User: The target is an HTH marR-type domain-containing protein from Streptomycetaceae.

Target sequence: MARALELPNYIGHLIRRAEQVHTALWAQHVSREITSQKFAILNALSRDPGVDQRTLGRLTSLDRSTVNLMVRRLTDQALVSQVRDEEDRRRTLLSLTDEGAALLDSLIAPAERINELLLRSLPEGERAIAVDILSRLASLDEGSLRGRA

Starting binder: SLEEEKAKVFTELLNMSDADDIDDFIDKAYDRINEALKAGILTELEAENYVQEMKAEFEEKKAASQ

The two are predicted to dock like this:
Amino acid sequence: MARALELPNYIGHLIRRAEQVHTALWAQHVSREITSQKFAILNALSRDPGVDQRTLGRLTSLDRSTVNLMVRRLTDQALVSQVRDEEDRRRTLLSLTDEGAALLDSLIAPAERINELLLRSLPEGERAIAVDILSRLASLDEGSLRGRA
Amino acid sequence: SLEEEKAKVFTELLNMSDADDIDDFIDKAYDRINEALKAGILTELEAENYVQEMKAEFEEKKAASQ
């Protein structure tokens, strides 16, 4: 008999399924044009304007190539501006344009609503624990799991 | 058809995944992704998914390379 996992109880499957739910809610209620990853970039630049791509990747937990692609796209859409660092001309500093800031502002309330929708799907007494569990899992990296490279 | 156009974009991106490194892949893919988005062939989410799939293929090919 071939061996198989019980997917409904396999945490990797549960994580993948939860991400699919969030992605669907985002597209339906927040934006089909600005994905949640691009939103994370816009939000990070609103809080910390004038950072380079490496810092932005750290702030958003996105790898370097993903940040590079997203920044190129957002710049082409006139939502992000890039200015060469006068003190280190090998890098650029990133900030929101007025259009980017306005767009981000329009997405905040819808994003908060889907967050509330997800939490309200849980009994009130379980909401804080669910956030804590997800926060703990999201704080892990490959190095912390002794499979680190 | 739209599905045929999407498949064509996917195949072009797959061919780019044979690049020497991830930076070279992203440089080659950027213009194609942007064109597909502008033409309405891909949505923003589909473009992100395609890139993620191709990055996984790139990493798999690099790991298999001895």

All structures and outcomes here are computed predictions, not laboratory measurements.

The binder's L37, in its second helix, rests against target R73. What does L37V do to binding?

Advisor: Predicted binding weakens, and no reliable bound arrangement emerges. Valine may be too short to reach R73, and it suits a helix less well than leucine. The starting design remains the baseline.

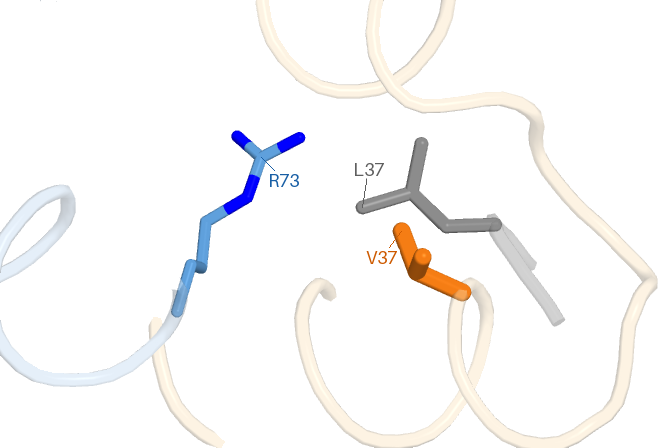
L37V beside target R73, with the old side chain gray, the new one orange and target residues blue. Each close-up shows one of several predicted models, with close polar atoms joined by dashes; the text goes by what most predictions agree on, which may be fewer bonds.

User: Binder K55, in the third helix, forms a salt bridge with target D63 and hydrogen bonds with S65 and T66. Is K55W a worse binder than the baseline?

Advisor: No, it is predicted to bind better and becomes the baseline. Tryptophan lies against target D63, R64 and S65. Binder I22 also gains contact with R64, I26 with N68, and Q52 hydrogen-bonds to Q37. Broad coverage by the ring probably outweighs lysine's lost polar bonds.

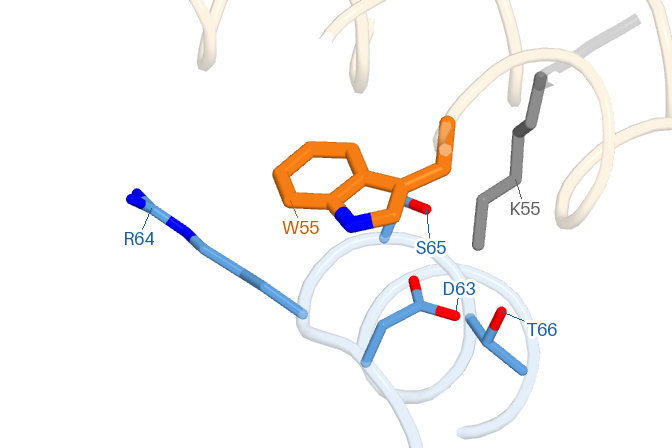
K55W with target D63, R64, S65 and T66.

User: I'm worried V51I might wreck binding, since binder V51 sits against target S65 and L69. Should I be?

Advisor: No, predicted binding is about the same. Isoleucine keeps the L69 contact but loses S65, and binder Q52 leaves target T66. The extra methylene seems to add nothing useful, so the baseline keeps valine.

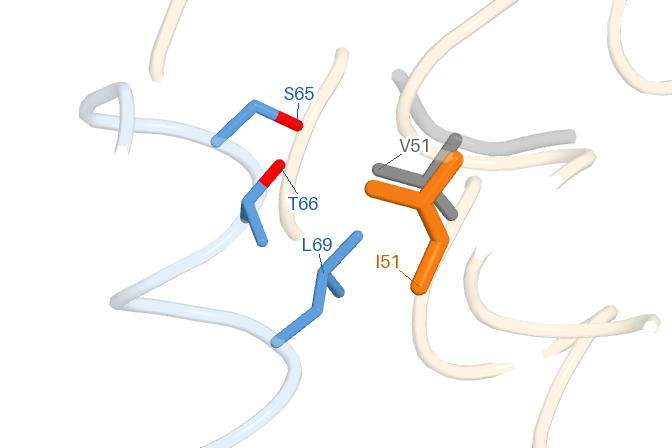
V51I with target S65, T66 and L69.

User: Binder Y30, in the second helix, lies against target L69, R72 and R73 and hydrogen-bonds to D76. Does Y30E raise, lower or preserve binding?

Advisor: It lowers predicted binding, leaving the placement uncertain. Despite the nearby arginines, a negative charge may sit poorly beside nonpolar L69 and acidic D76. The baseline stands.

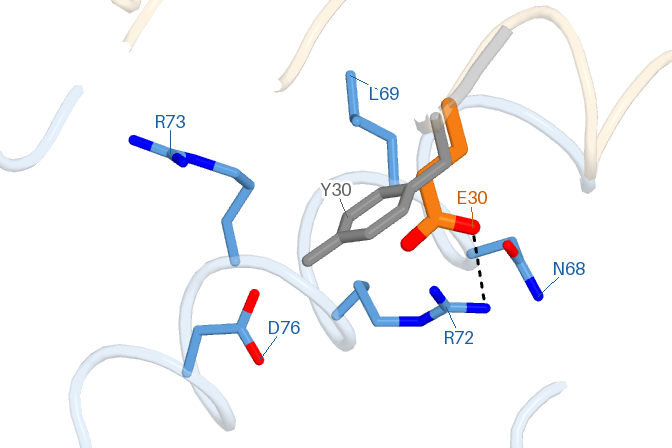
Y30E with target N68, L69, R72, R73 and D76.

User: Binder D27, on the same helix, forms a salt bridge with target R72. What follows from D27K?

Advisor: Binding is expected to weaken, and the model finds no convincing complex. Lysine puts a positive charge opposite the arginine, probably turning attraction into repulsion. D27 stays.

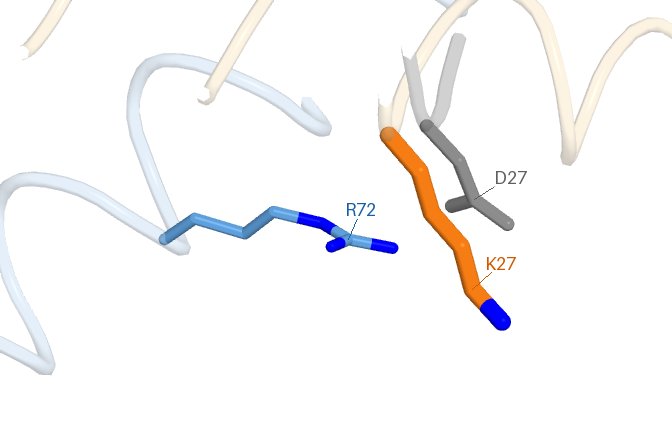
D27K beside target R72.

User: Binder E48, in the third helix, hydrogen-bonds to target T35 and Q37, touches M70 and pairs with the target's K38. Does E48D make a worse binder?

Advisor: Yes, it is predicted to bind worse, with no dependable pose. Aspartate keeps the charge but is one carbon shorter, so it probably cannot reach the same partners. The change is dropped.

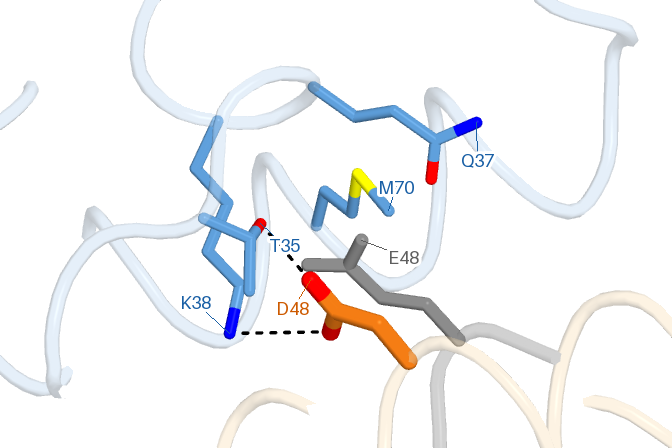
E48D with target T35, Q37, K38 and M70.

User: Should I worry about D27Q at the binder's salt bridge to target R72?

Advisor: Yes, binding is predicted to worsen, and the docking is uncertain. Since neutral glutamine and positive lysine both fall short, the negative charge itself seems to matter. The baseline is unchanged.

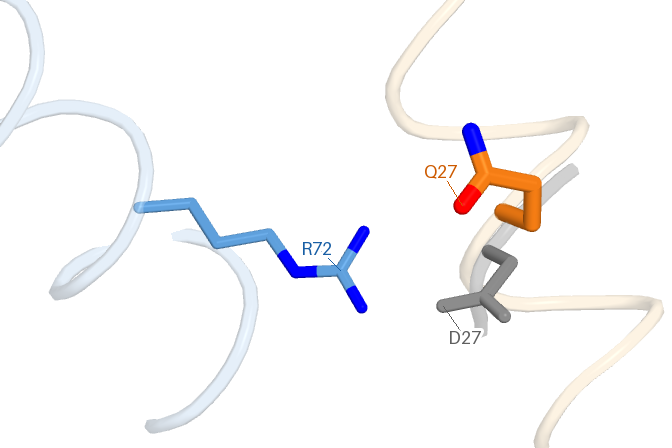
D27Q beside target R72.

User: Binder E44, early in the third helix, touches target E33 and forms salt bridges with the target's K38 and R73. Say whether E44D raises, lowers or preserves binding.

Advisor: It lowers predicted binding sharply, and no trustworthy pose remains. A shorter acid probably cannot engage both positive partners, and may sit badly near E33. E44 stays.

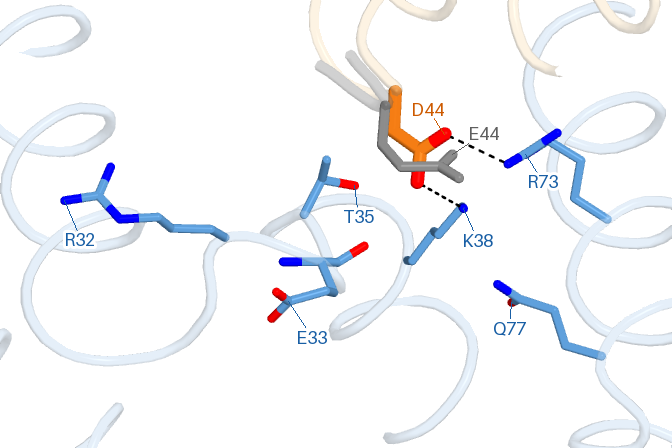
E44D with target R32, E33, T35, K38, R73 and Q77.

User: What is the effect of E44Y, in place of the same glutamate bridging target K38 and R73?

Advisor: Predicted binding becomes much weaker, again without a clear pose. Tyrosine has length but no charge, while aspartate has charge but less length, suggesting the site needs both. The baseline holds.

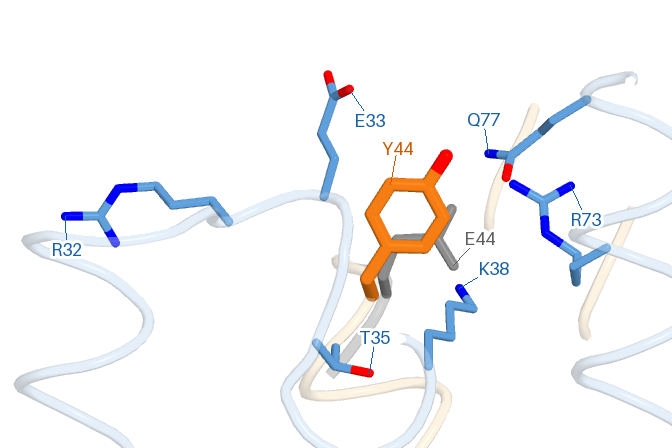
E44Y, laid onto the earlier design's pose, with target R32, E33, T35, K38, R73 and Q77.

User: Y30H puts a smaller ring where the binder's tyrosine meets target L69, R72, R73 and D76. Is that design worse?

Advisor: Yes, it is expected to bind worse, and its placement is unresolved. Histidine may be unable to match tyrosine's coverage or reach D76, with nothing gained in exchange. It is not kept.

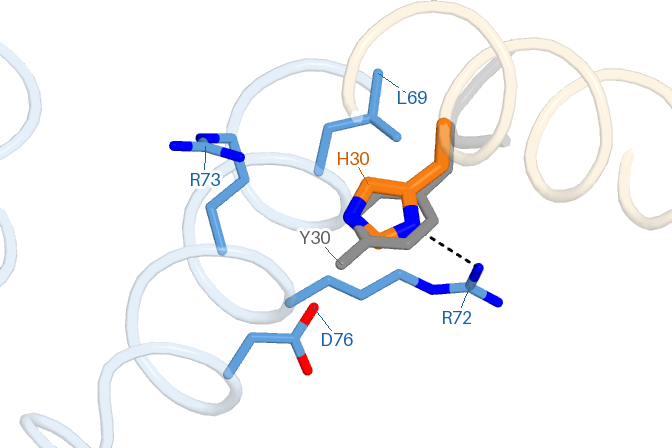
Y30H with target L69, R72, R73 and D76.

User: Could E48S ruin binding, given the binder glutamate's contacts with target T35, Q37, K38 and M70?

Advisor: Yes, binding is predicted to be far worse, with no credible complex. Serine gives up both reach and charge, which may explain why it costs more than aspartate. E48 stays.

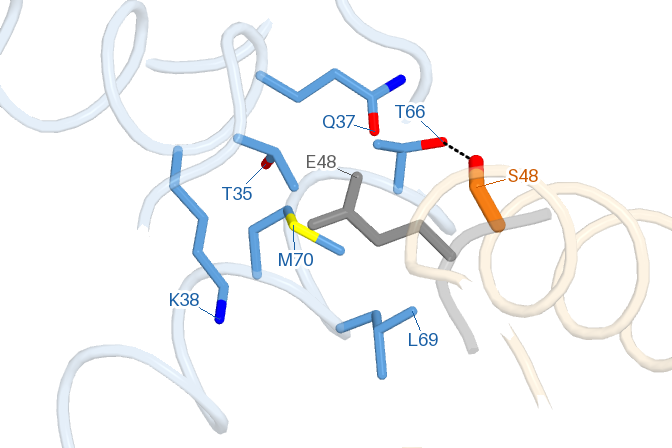
E48S with target T35, Q37, K38, T66, L69 and M70.

User: Y30N replaces the binder ring that contacts target L69, R72, R73 and D76 with a small amide. Does binding rise, fall or hold?

Advisor: It rises in the prediction, and Y30N joins K55W in the baseline. Asparagine hydrogen-bonds to target N68 and the backbone of S65 while still touching L69 and R72. Binder D31 gains a salt bridge with R72, and V51 meets T66. Meanwhile, binder I22 loses R64, Q52 loses T66, and E48 loses its bridge to target K38.

The short, neutral amide seems to fit a hydrogen-bonding site that glutamate and histidine cannot use as well.

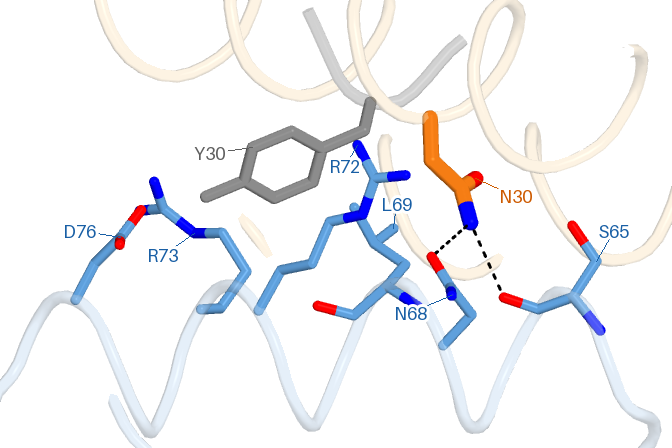
Y30N with target S65, N68, L69, R72, R73 and D76.

User: Binder I26, in the second helix, nestles against target R64, S65 and N68. How does I26Q affect binding?

Advisor: Predicted binding becomes much weaker, with no settled pose. Those target residues are polar, but their carbon atoms apparently make a seat better suited to isoleucine than to a flexible amide. I26 stays.

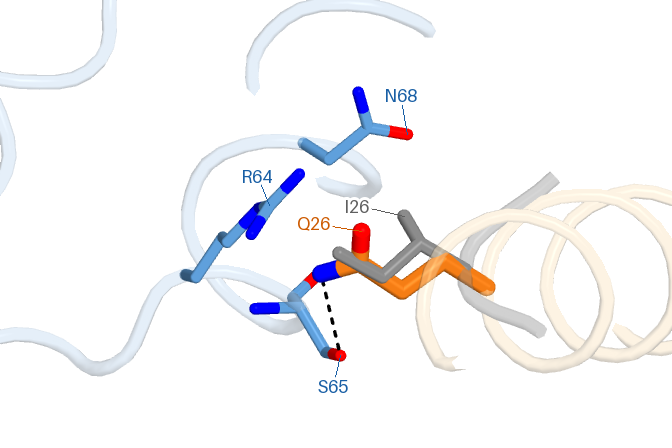
I26Q with target R64, S65 and N68.

User: I26F keeps the binder nonpolar at that contact with target R64, S65 and N68. Is it worse than the baseline?

Advisor: Yes, it is predicted to be far worse, and the binder has no reliable placement. The ring is probably too bulky, so shape seems to matter along with hydrophobicity. The change is discarded.

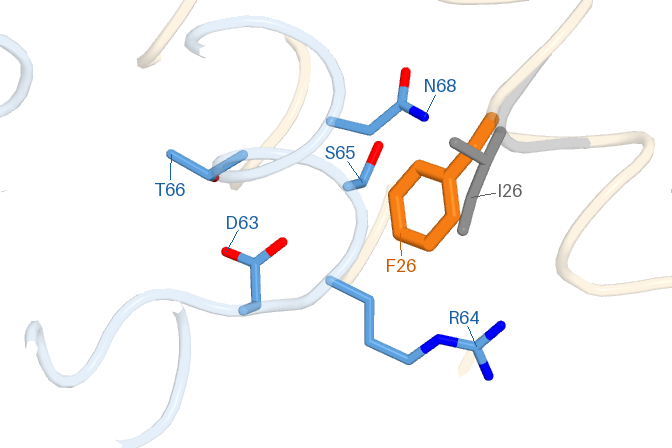
I26F, laid onto the earlier design's pose, with target D63, R64, S65, T66 and N68.

User: Is I26R cause for concern, where the binder's isoleucine meets target R64, S65 and N68?

Advisor: Yes, binding is expected to worsen greatly, with the pose again in doubt. Arginine likely crowds the site and repels R64. The baseline keeps its compact isoleucine.

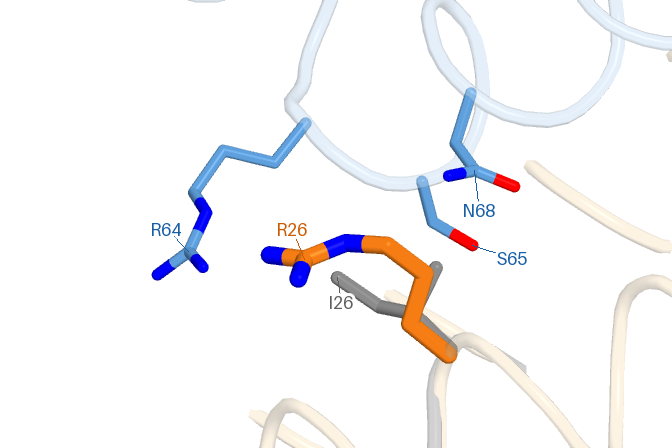
I26R, laid onto the earlier design's pose, with target R64, S65 and N68.

User: In this baseline, binder E48 hydrogen-bonds to target T35 and Q37 and touches M70. Does E48N raise, lower or preserve binding?

Advisor: It lowers predicted binding greatly, and no convincing arrangement appears. Asparagine can form hydrogen bonds but, like serine, is short and uncharged. Glutamate's length and charge both seem important, and it stays.

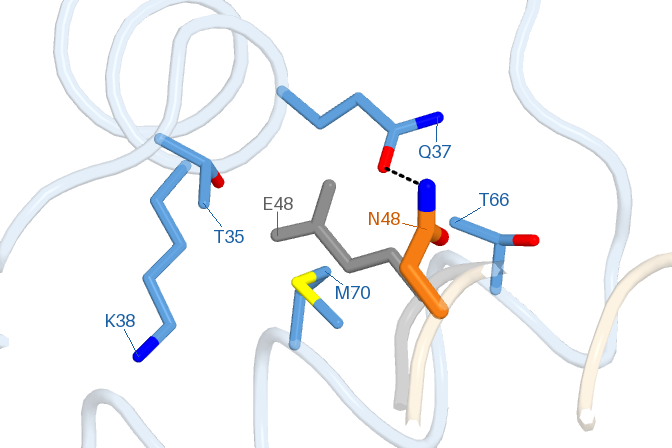
E48N with target T35, Q37, K38, T66 and M70.

User: The binder's own K38, in the second helix, only grazes target R73 and D76. What comes of K38R?

Advisor: Predicted binding becomes much weaker. Arginine makes no lasting target contact, and binder N34 loses its hydrogen bond to R73, though I22 regains R64. These shifts don't readily explain so large a drop. The baseline keeps lysine.

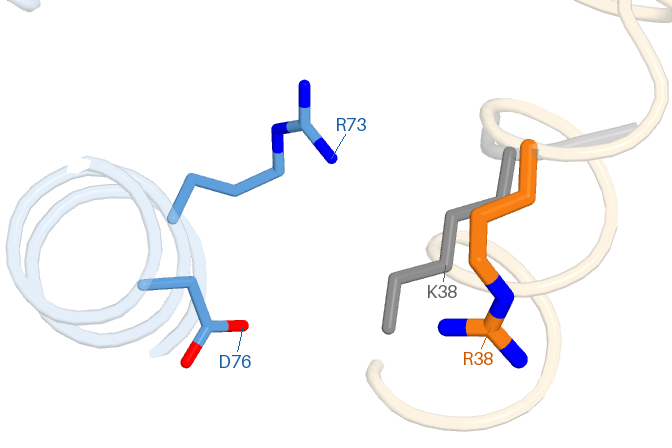
Binder change K38R with target R73 and D76.

User: Binder N34, in the second helix, hydrogen-bonds to target R73. Does N34M leave a worse binder?

Advisor: No, it is predicted to bind far better and becomes the baseline. Methionine lies across target L69, R72, R73 and D76. Binder E48 regains its salt bridge with target K38, and Q52 returns to T66. The flexible, nonpolar chain probably covers the patch that Y30 once occupied, including the arginines' carbon stems.

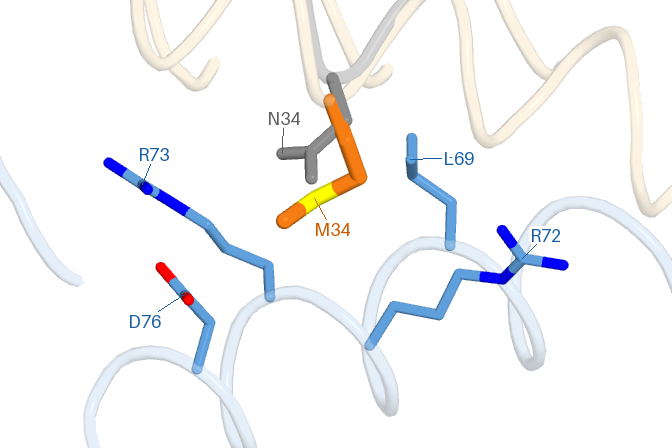
N34M with target L69, R72, R73 and D76.

User: Binder L37 now only brushes target R73. Should I fear for binding with L37E?

Advisor: Yes, it is predicted to worsen greatly. Glutamate does form a salt bridge with R73, and new hydrogen bonds link binder D27 to N68 and R72, and E44 to R73. But binder N30 and I33 lose L69, and M34 loses D76. The new pairing may pull the helix off its nonpolar contacts. With valine also unfavorable, leucine seems to contribute more than its light contact suggests, and it stays.

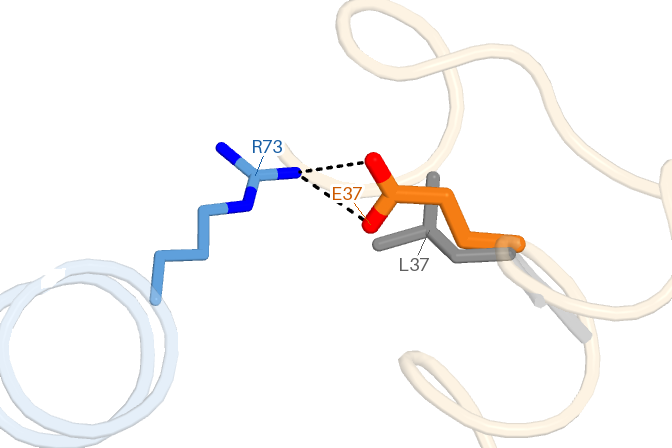
L37E beside target R73, with the old binder laid onto the new pose.

User: Which design is best overall, and what does this target want?

Advisor: The best carries Y30N/N34M/K55W. It has a confidently modelled interface and is predicted to bind far better than the start.

Final binder: SLEEEKAKVFTELLNMSDADDIDDFIDKANDRIMEALKAGILTELEAENYVQEMWAEFEEKKAASQ

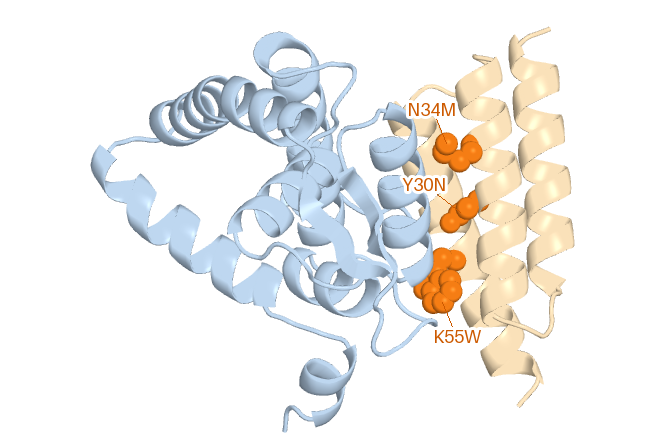
The whole final complex, with the target pale blue, the binder pale orange and side chains that differ from the start as orange spheres.

The predictions favor nonpolar coverage matched to each site: compact binder I26 against target R64, S65 and N68, flexible M34 over L69, R72, R73 and D76, and broad W55 across D63 to S65. Valine or isoleucine serves at binder position 51, beside target L69. At position 30, they favor a small amide that bonds to target N68 and the S65 backbone.

They also favor well-placed acids. Binder D27 pairs with target R72, E44 with K38 and R73, and E48 with T35, Q37 and K38. Binder D23 and D31 add modelled salt bridges to R64 and R72, though neither is varied here.

They argue against shortening or neutralizing binder E44 or E48, removing the charge at 27, and placing polar or bulky side chains at 26. Binder L37 and K38 are best retained, and an added salt bridge is no assurance of better predicted binding when packing is lost with it.